Interviewer: The target is peptide chain release factor N(5)-glutamine methyltransferase from Nautiliaceae: MQIKDFLKETNGSYILEKVLNKDKTWLFLHDDLEVPKEAVEILQKVKSGYPIEYIFEEVWFYGDRFYIKEGVLIPRDDTEAVLERAIKLINEKCKTKSEKCKVVDCCTGSGVIAIEIAKHTNAKVIATDISDTAIEVAEKNIALHNVDVEIKKCDLLNCEGKEIKADILVSNPPYVENSWEKPNEFEPDLAFFGGDDGLDIVKELILKAKDLKYKAAVIEIGYNQKELLSGFLKDKVESFEFFNDLAGNVRGVEIIF

The starting design is an 86-residue minibinder: SEMTDGAFEAAVDNADLMTREQLKEVVRRVQAYFRRDPGARRRARRYRRRLERYLREARREYARLEEDDDEVEALIYFYEVLLDLI

Structure prediction before any mutation:
């Protein structure tokens, strides 16, 4: 198989750039050369459903490159809408440099939301997750991006019996219904499933943040959860507003407590 | 002969008339030109939107094809390479 034929494949250029340590220009100029066996094996593995992000241990989110490995949810482009809403809210609520807002990214996973918040706001950022693997990945990403983000192992907002108090909660929690199918078998179940209607974790976070006197929250949800969550929120918070991703699907909720 | 700003623009606008080997030669000459004159690279960025438009048009052409077309595939990759170089 020649390089020009391999370049026709989804991910073909990316795989060859990595395997050969060459850029797109080199690949085009040498497109009559034979493809290494390693590249063909990687392509076959990806076609079988294995995430390419886990092979090369990298993913792009919000224009930045992050470390990722098996056992941690791969960040989705749709989550960028949640991040953008959170940045706007934080900058509106935390305008003065003499009063740093404290922000918690709960269920941080690879840490991408926390890290991007730290890059784009003046907030003091804490990232939490229950998974040791997620903590390890997030710590590496915090170091790679040279940001001041505190990482803690917690059950949501409970870190070894101490509740984390902050001003703003941001979270991409597990919200997929237990009966639904994951996008692929290689990502962790814990990162997806949030109960029969998918809202058990979301509701728990909202109630805990309310009880802990958080000012606001920005939480990612599924496209089909707006009405159920509206009913839950109606008499529990000061206000709430659902927002969409770029595809026009409901992606999250901004809550003022 | 050596690449100039005018030859670069002509290659961009006429790439759809070129063979794979001609497109590869253009890339070699552009690469050498930008290495020799970094100011040429900066000036070439004014063609970014035009290259993006041509790339979209070539991709639409490719999507309509019943069979693979090596010339259209080469053209798509050529535009992607030029966008990467500028």
């Amino acid at each position: 198989m020649q390089i020009k034929d391999f370049l026709k494949e989804t991910n073909g250029s990316y795989i060859l750039e990595k395997v050969l340590n060459k850029d797109k220009t080199w690949l085009f100029l040498h497109d009559d050369l034979e493809v290494p066996k390693e590249a063909v094996e990687i392509l076959q593995k990806v076609k079988s459903g294995y995430p390419i992000e886990y092979i090369f241990e990298e993913v792009w989110f919000y224009g930045d490159r992050f470390y990722i490995k098996e056992g941690v949810l791969i960040p989705r482009d749709d989550t960028e809408a949640v991040l953008e809403r959170a940045i706007k809210l934080i900058n509106e609520k935390c305008k003065t440099k003499s009063e740093k807002c404290k922000v918690v990214d709960c269920c941080t996973g690879s840490g991408v939301i926390a890290i991007e918040i730290a890059k784009h706001t003046n907030a003091k950022v804490i990232a939490t997750d229950i998974s040791d693997t997620a903590i390890e990945v997030a710590e590496k990403n915090i170091a790679l991006h040279n940001v001041d983000v505190e990482i803690k192992k917690c059950d949501l907002l409970n870190c070894e019996g101490k509740e984390i108090k902050a001003d703003i909660l941001v979270s991409n929690p597990p919200y997929v219904e237990n009966s639904w199918e994951k996008p692929n078998e290689f990502e962790p179940d814990l990162a997806f499933f949030g109960g029969d209607d998918g809202l058990d974790i979301v509701k728990e976070l909202i109630l805990k943040a309310k009880d802990l006197k958080y000012k606001a929250a920005v939480i990612e949800i599924g496209y089909n959860q707006k009405e159920l969550l509206s009913g839950f929120l109606k008499d529990k918070v000061e206000s709430f507003e659902f927002f969409n991703d770029l595809a026009g699907n409901v992606r999250g909720v901004e809550i003022i407590f | 002969s050596e690449m100039t700003d005018g030859a670069f623009e002509a290659a961009v606008d006429n790439a759809d008339l070129m063979t794979r080997e001609q497109l590869k030669e253009v890339v070699r000459r552009v690469q050498a030109y930008f290495r020799r004159d970094p100011g040429a690279r900066r000036r070439a960025r004014r063609y970014r939107r035009r290259l993006e438009r041509y790339l979209r048009e070539a991709r639409r052409e490719y999507a309509r094809l019943e069979e693979d077309d090596d010339e259209v595939e080469a053209l798509i990759y050529f535009y992607e390479v030029l966008l990467d170089l500028i």

Where do they meet?

Designer: Binder helices 2 and 4 surround the target's Phe28, with helix 2 also covering Leu29. This hydrophobic patch is bordered by charged target residues, including Lys8, Lys24 and Asp31. All structures and outcomes here are computed predictions, not measurements.

Interviewer: The starting design is the current lead. How does changing its Phe78 to Leu look for binding?

Designer: Poor; predicted binding deteriorates. Phe78, on helix 4, rests against the target's Phe28, and with leucine no reliable binding arrangement emerges. A smaller, nonaromatic side chain probably cannot replace that contact between rings.

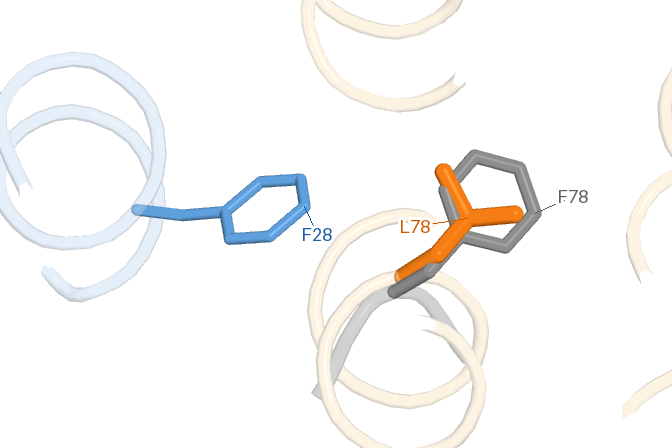
Phe78 to Leu beside target Phe28, with the old side chain gray, the new one orange and target residues blue. In every panel, a dashed line is a polar contact in that particular model; some don't hold up in repeat predictions, and the text doesn't count them.

Interviewer: Are Leu23 to Met and Ala74 to Met bad news together?

Designer: Neither good nor bad, by prediction. On helix 2, Met23 meets the target's Phe28 as leucine does, while position 74 on helix 4 only grazes that ring either way. Flexible methionine seems to be accommodated, but neither substitution is kept.

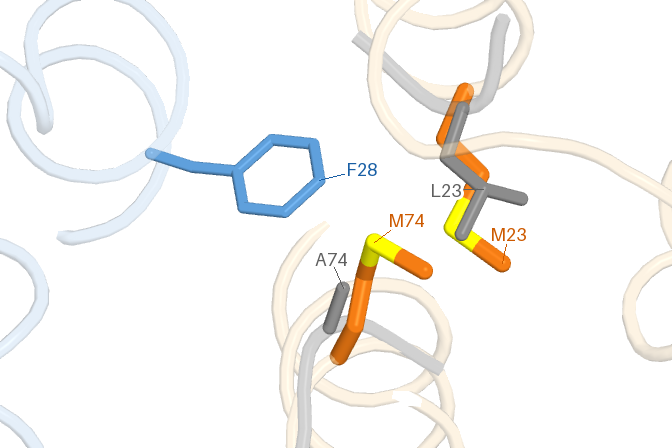
Leu23 to Met and Ala74 to Met near target Phe28.

Interviewer: Suppose someone changes Val27 to Tyr and Gln31 to Asn. Is that an upgrade?

Designer: No, a large predicted downgrade, with no dependable placement on the target. On helix 2, Val27 nestles against target Phe28 and Leu29, while Gln31 skims Thr25 and Leu29. Tyrosine may be too bulky here, though the two effects cannot be separated.

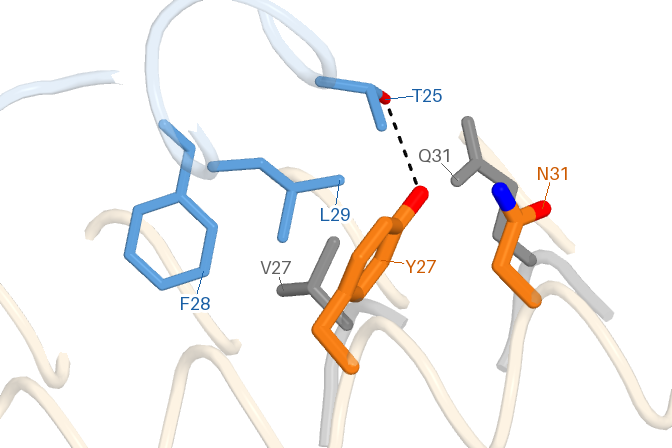
Val27 to Tyr and Gln31 to Asn, with target Thr25, Phe28 and Leu29.

Interviewer: What's the likely effect of Arg20 to Lys with Leu23 to Val?

Designer: A predicted loss in binding, and the docking becomes uncertain. Arg20, on helix 2, forms a salt bridge with target Asp31, and Leu23 touches target Phe28. Both replacements keep the general chemistry but are shorter, so reach may matter.

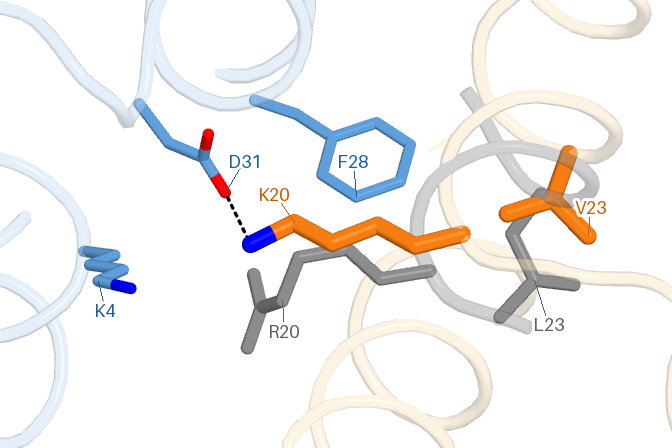
Arg20 to Lys and Leu23 to Val, with target Lys4, Phe28 and Asp31.

Interviewer: Describe how a binder with Lys24 to Ile and Tyr77 to Asp compares with the current lead.

Designer: It is predicted to bind far more weakly, without a settled position. The binder's Lys24, on helix 2, lies across target Phe28 and Leu29 and pairs with Asp31. Tyr77, on helix 4, contacts target Leu7, Lys24 and Phe28 and hydrogen-bonds to Ser13. Losing a salt bridge and putting a charge near hydrophobic residues could both hurt.

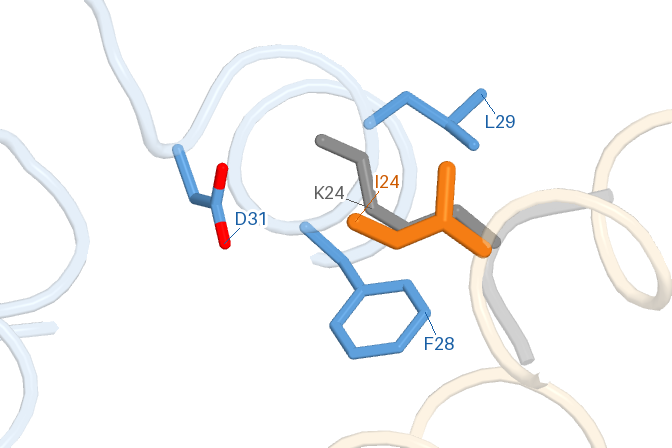
Binder Lys24 to Ile, with target Phe28, Leu29 and Asp31.

Interviewer: With Asp68 to Tyr and Phe78 to Leu, is binding tightened or loosened?

Designer: Greatly loosened in the prediction, leaving no convincing complex. Asp68 sits in a loop and only brushes target Lys8, while Phe78 supplies the ring against target Phe28. The pair fares worse than Leu78 alone, suggesting that tyrosine adds a cost, perhaps through its bulk.

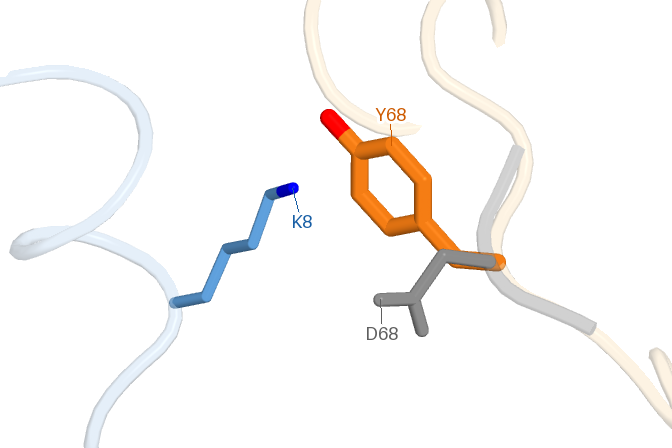
Asp68 to Tyr beside target Lys8.

Interviewer: How does the binder look with Lys24 to Ala and Phe78 to Met?

Designer: Very poor; computed binding falls sharply, and its placement is unclear. Alanine cannot bridge to target Asp31, and methionine offers target Phe28 no aromatic partner. Either loss could contribute.

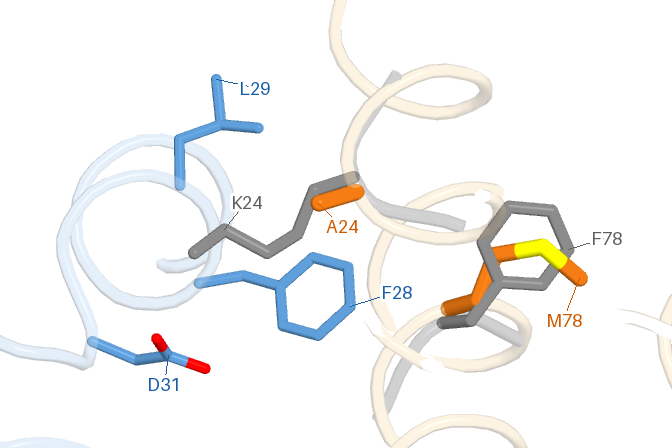
Binder Lys24 to Ala and Phe78 to Met, overlaid on the current lead's pose, with target Phe28, Leu29 and Asp31.

Interviewer: Is Arg20 to Tyr with Val81 to Tyr bad news?

Designer: Yes, very bad news for predicted binding, with no trustworthy arrangement. Position 20 loses the charge that pairs with target Asp31. Val81, on helix 4, fits against target Lys24, Thr25 and Phe28, where a large ring may lack room.

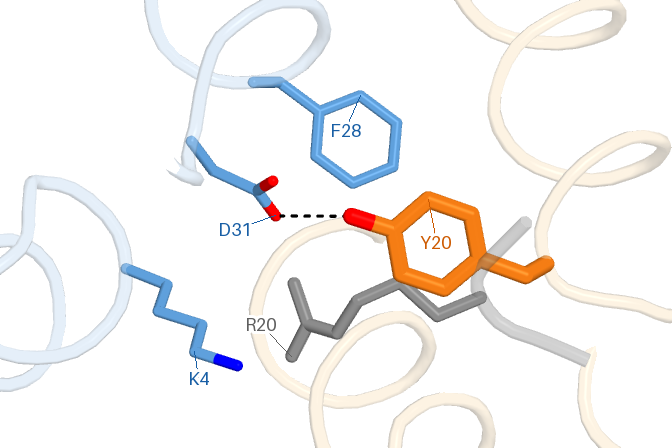
Arg20 to Tyr, with target Lys4, Phe28 and Asp31.

Interviewer: Suppose the binder takes Lys24 to Val and Ala74 to Ile. An upgrade?

Designer: No, a steep predicted downgrade, and the binder finds no clear seat. Valine lacks lysine's charge for target Asp31 and its length along Phe28 and Leu29. Isoleucine also adds branched bulk where alanine scarcely meets that phenylalanine. Both may matter.

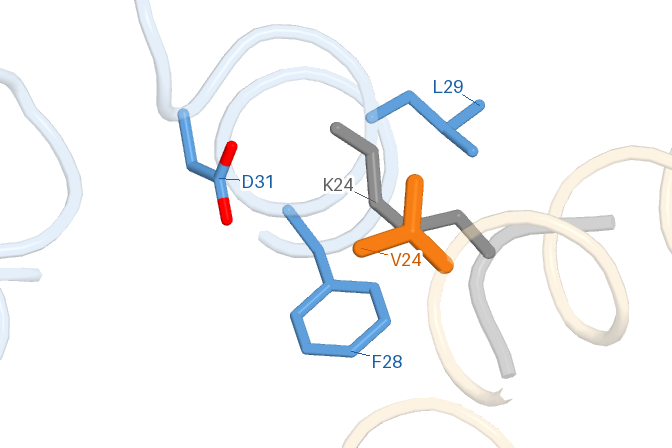
Binder Lys24 to Val, with target Phe28, Leu29 and Asp31.

Interviewer: What's the likely effect of Arg20 to Glu with Arg28 to Ala?

Designer: A large expected loss in binding, with the interface unresolved. Glutamate could repel target Asp31, which Arg20 attracts. Alanine also removes the long helix 2 side chain that leans on target Leu29.

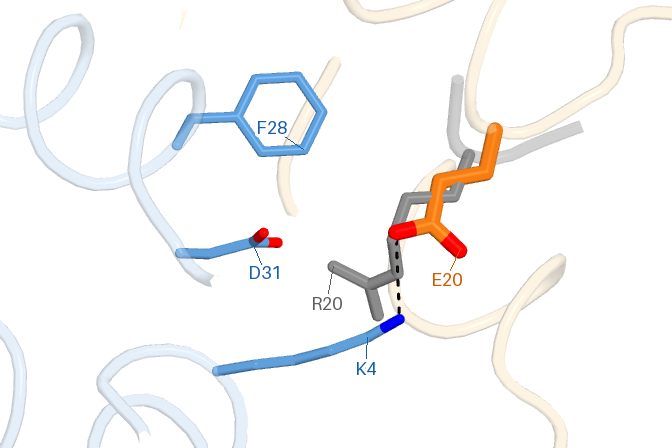
Arg20 to Glu, with target Lys4, Phe28 and Asp31.

Interviewer: Describe how Tyr77 to Gln with Val81 to Asn compares with the current lead.

Designer: Modelled binding is much weaker, with no well-defined complex. Both original residues press against target Lys24 and Phe28, and polar amides probably suit that packing poorly. The starting design remains the current lead.

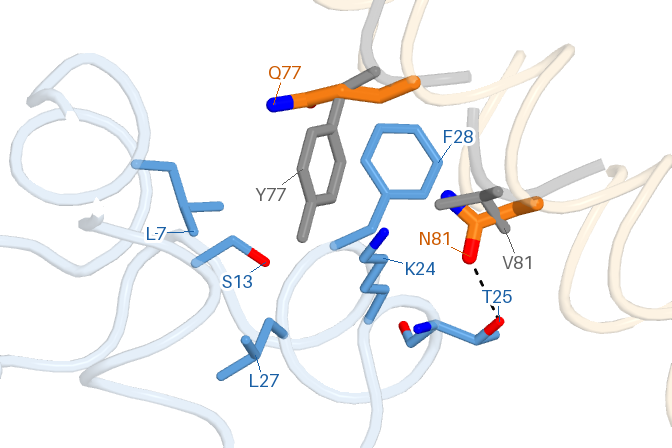
Tyr77 to Gln and Val81 to Asn, with target Leu7, Ser13, Lys24, Thr25 and Phe28.

Interviewer: With Val72 to Leu and Tyr77 to Val, is binding tightened or loosened?

Designer: Tightened, according to the prediction, so both substitutions enter the current lead. Val77 still touches target Lys24 and Phe28 but gives up Leu7 and the Ser13 hydrogen bond. Binder Glu80 gains a salt bridge to target Lys24, while binder Glu73 loses its bridge to target Lys8. A compact hydrophobic residue may let helix 4 settle better. Position 72, on the same helix, makes no consistent target contact before or after, but could contribute indirectly.

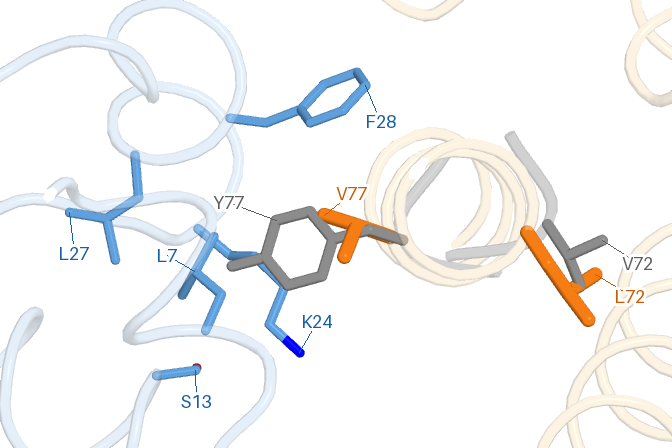
Tyr77 to Val and Val72 to Leu, with target Leu7, Ser13, Lys24, Leu27 and Phe28.

Interviewer: How do Thr19 to Asp and Asp68 to Ser look in the next round?

Designer: Unremarkable, with predicted binding about the same, so neither is kept. Loop position 19 has no steady target contact either way. In the current lead, Asp68 forms a salt bridge with target Lys8. Serine loses it, but binder Glu73 regains its own, which may compensate.

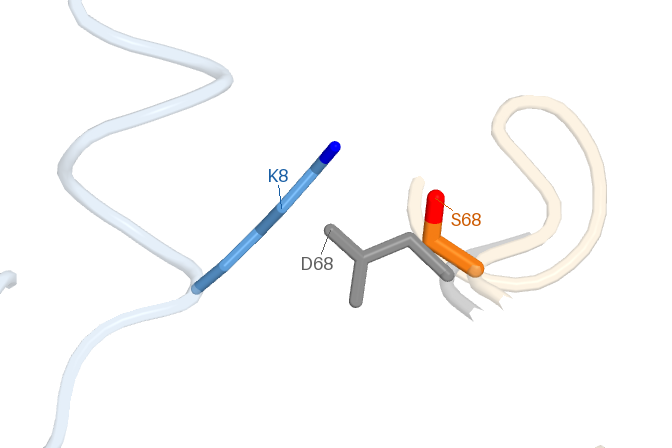
Asp68 to Ser beside target Lys8.

Interviewer: Is Ala74 to Ile alone bad news?

Designer: Yes, predicted binding weakens, and alanine stays. Isoleucine makes fuller contact with target Phe28, but binder Leu23 loses that ring and binder Val77 loses target Lys24. Unlike the flexible methionine tolerated earlier, a branched side chain may wedge the neighboring surfaces apart.

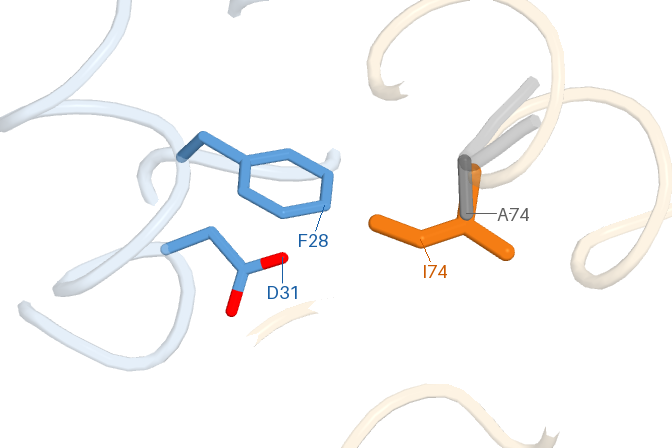
Ala74 to Ile, with target Phe28 and Asp31.

Interviewer: Suppose someone changes Leu85 to Phe. Is that an upgrade?

Designer: No, a large downgrade in computed binding, so it is dropped. Leu85, on helix 4, hardly reaches target Thr25, whereas phenylalanine sits against it. That added contact does not explain the loss.

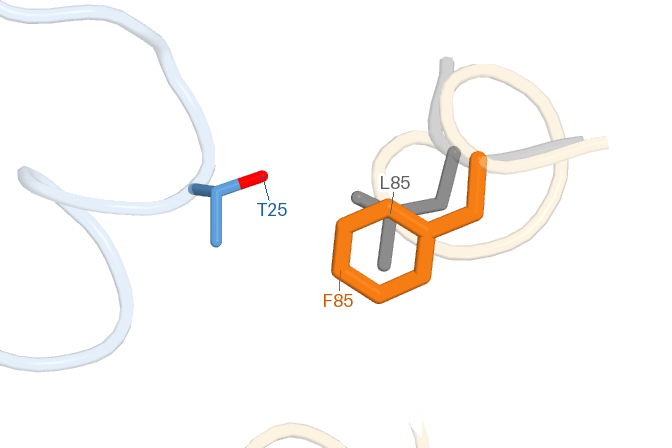
Leu85 to Phe beside target Thr25.

Interviewer: What's the likely effect of Glu73 to Phe?

Designer: A predicted gain in binding, and it is carried forward. In the current lead, Glu73 on helix 4 lies against target Lys8 without a salt bridge. Phenylalanine keeps that contact and adds target Leu7, so a ring probably suits the leucine and the lysine's hydrocarbon stem better. Binder Asp68 also gains packing against target Lys8, while binder Arg20 loses its packing against target Lys4.

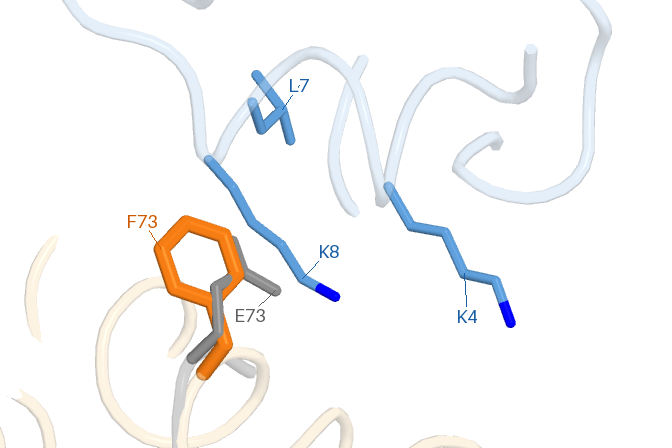
Glu73 to Phe, with target Lys4, Leu7 and Lys8.

Interviewer: Which design is best overall?

Designer: The one carrying Val72 to Leu, Glu73 to Phe and Tyr77 to Val. It is predicted to bind far better than the start, with a confidently modelled interface. Its sequence is: SEMTDGAFEAAVDNADLMTREQLKEVVRRVQAYFRRDPGARRRARRYRRRLERYLREARREYARLEEDDDELFALIVFYEVLLDLI

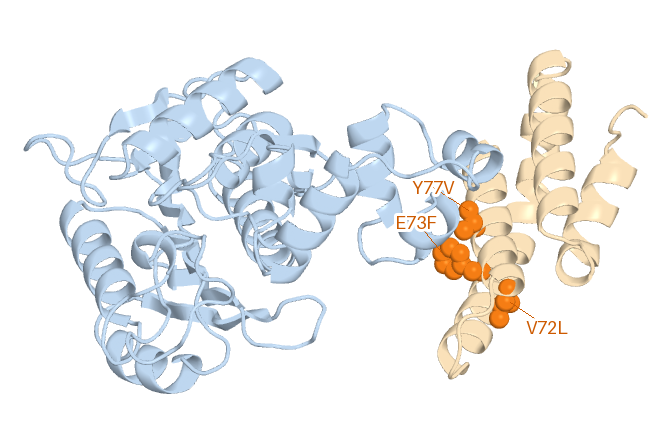
The final complex, with the target pale blue, the binder pale orange and side chains that differ from the start as orange spheres.

Interviewer: What does this target want from a binder?

Designer: The predictions favor a close hydrophobic fit around target Phe28. On the binder, that means aromatic Phe78, compact valines at 27, 77 and 81, and leucine or methionine at 23. Phe73 extends the packing to target Leu7 and Lys8, and Arg28 covers target Leu29.

Around that core, the favored design offers complementary charges: binder Arg20 and Lys24 for target Asp31, binder Asp68 and Asp70 for target Lys8, and binder Glu80 for target Lys24. The Asp68 bridge appears dispensable when Glu73 can stand in.

The predictions disfavor Leu78, Ile74 and Phe85 individually, although the last two add contact. Less certainly, because the evidence comes from paired substitutions, they also disfavor replacing the binder's Arg20 or Lys24, putting tyrosine at 27, 68 or 81, and placing small polar side chains at 77 or 81.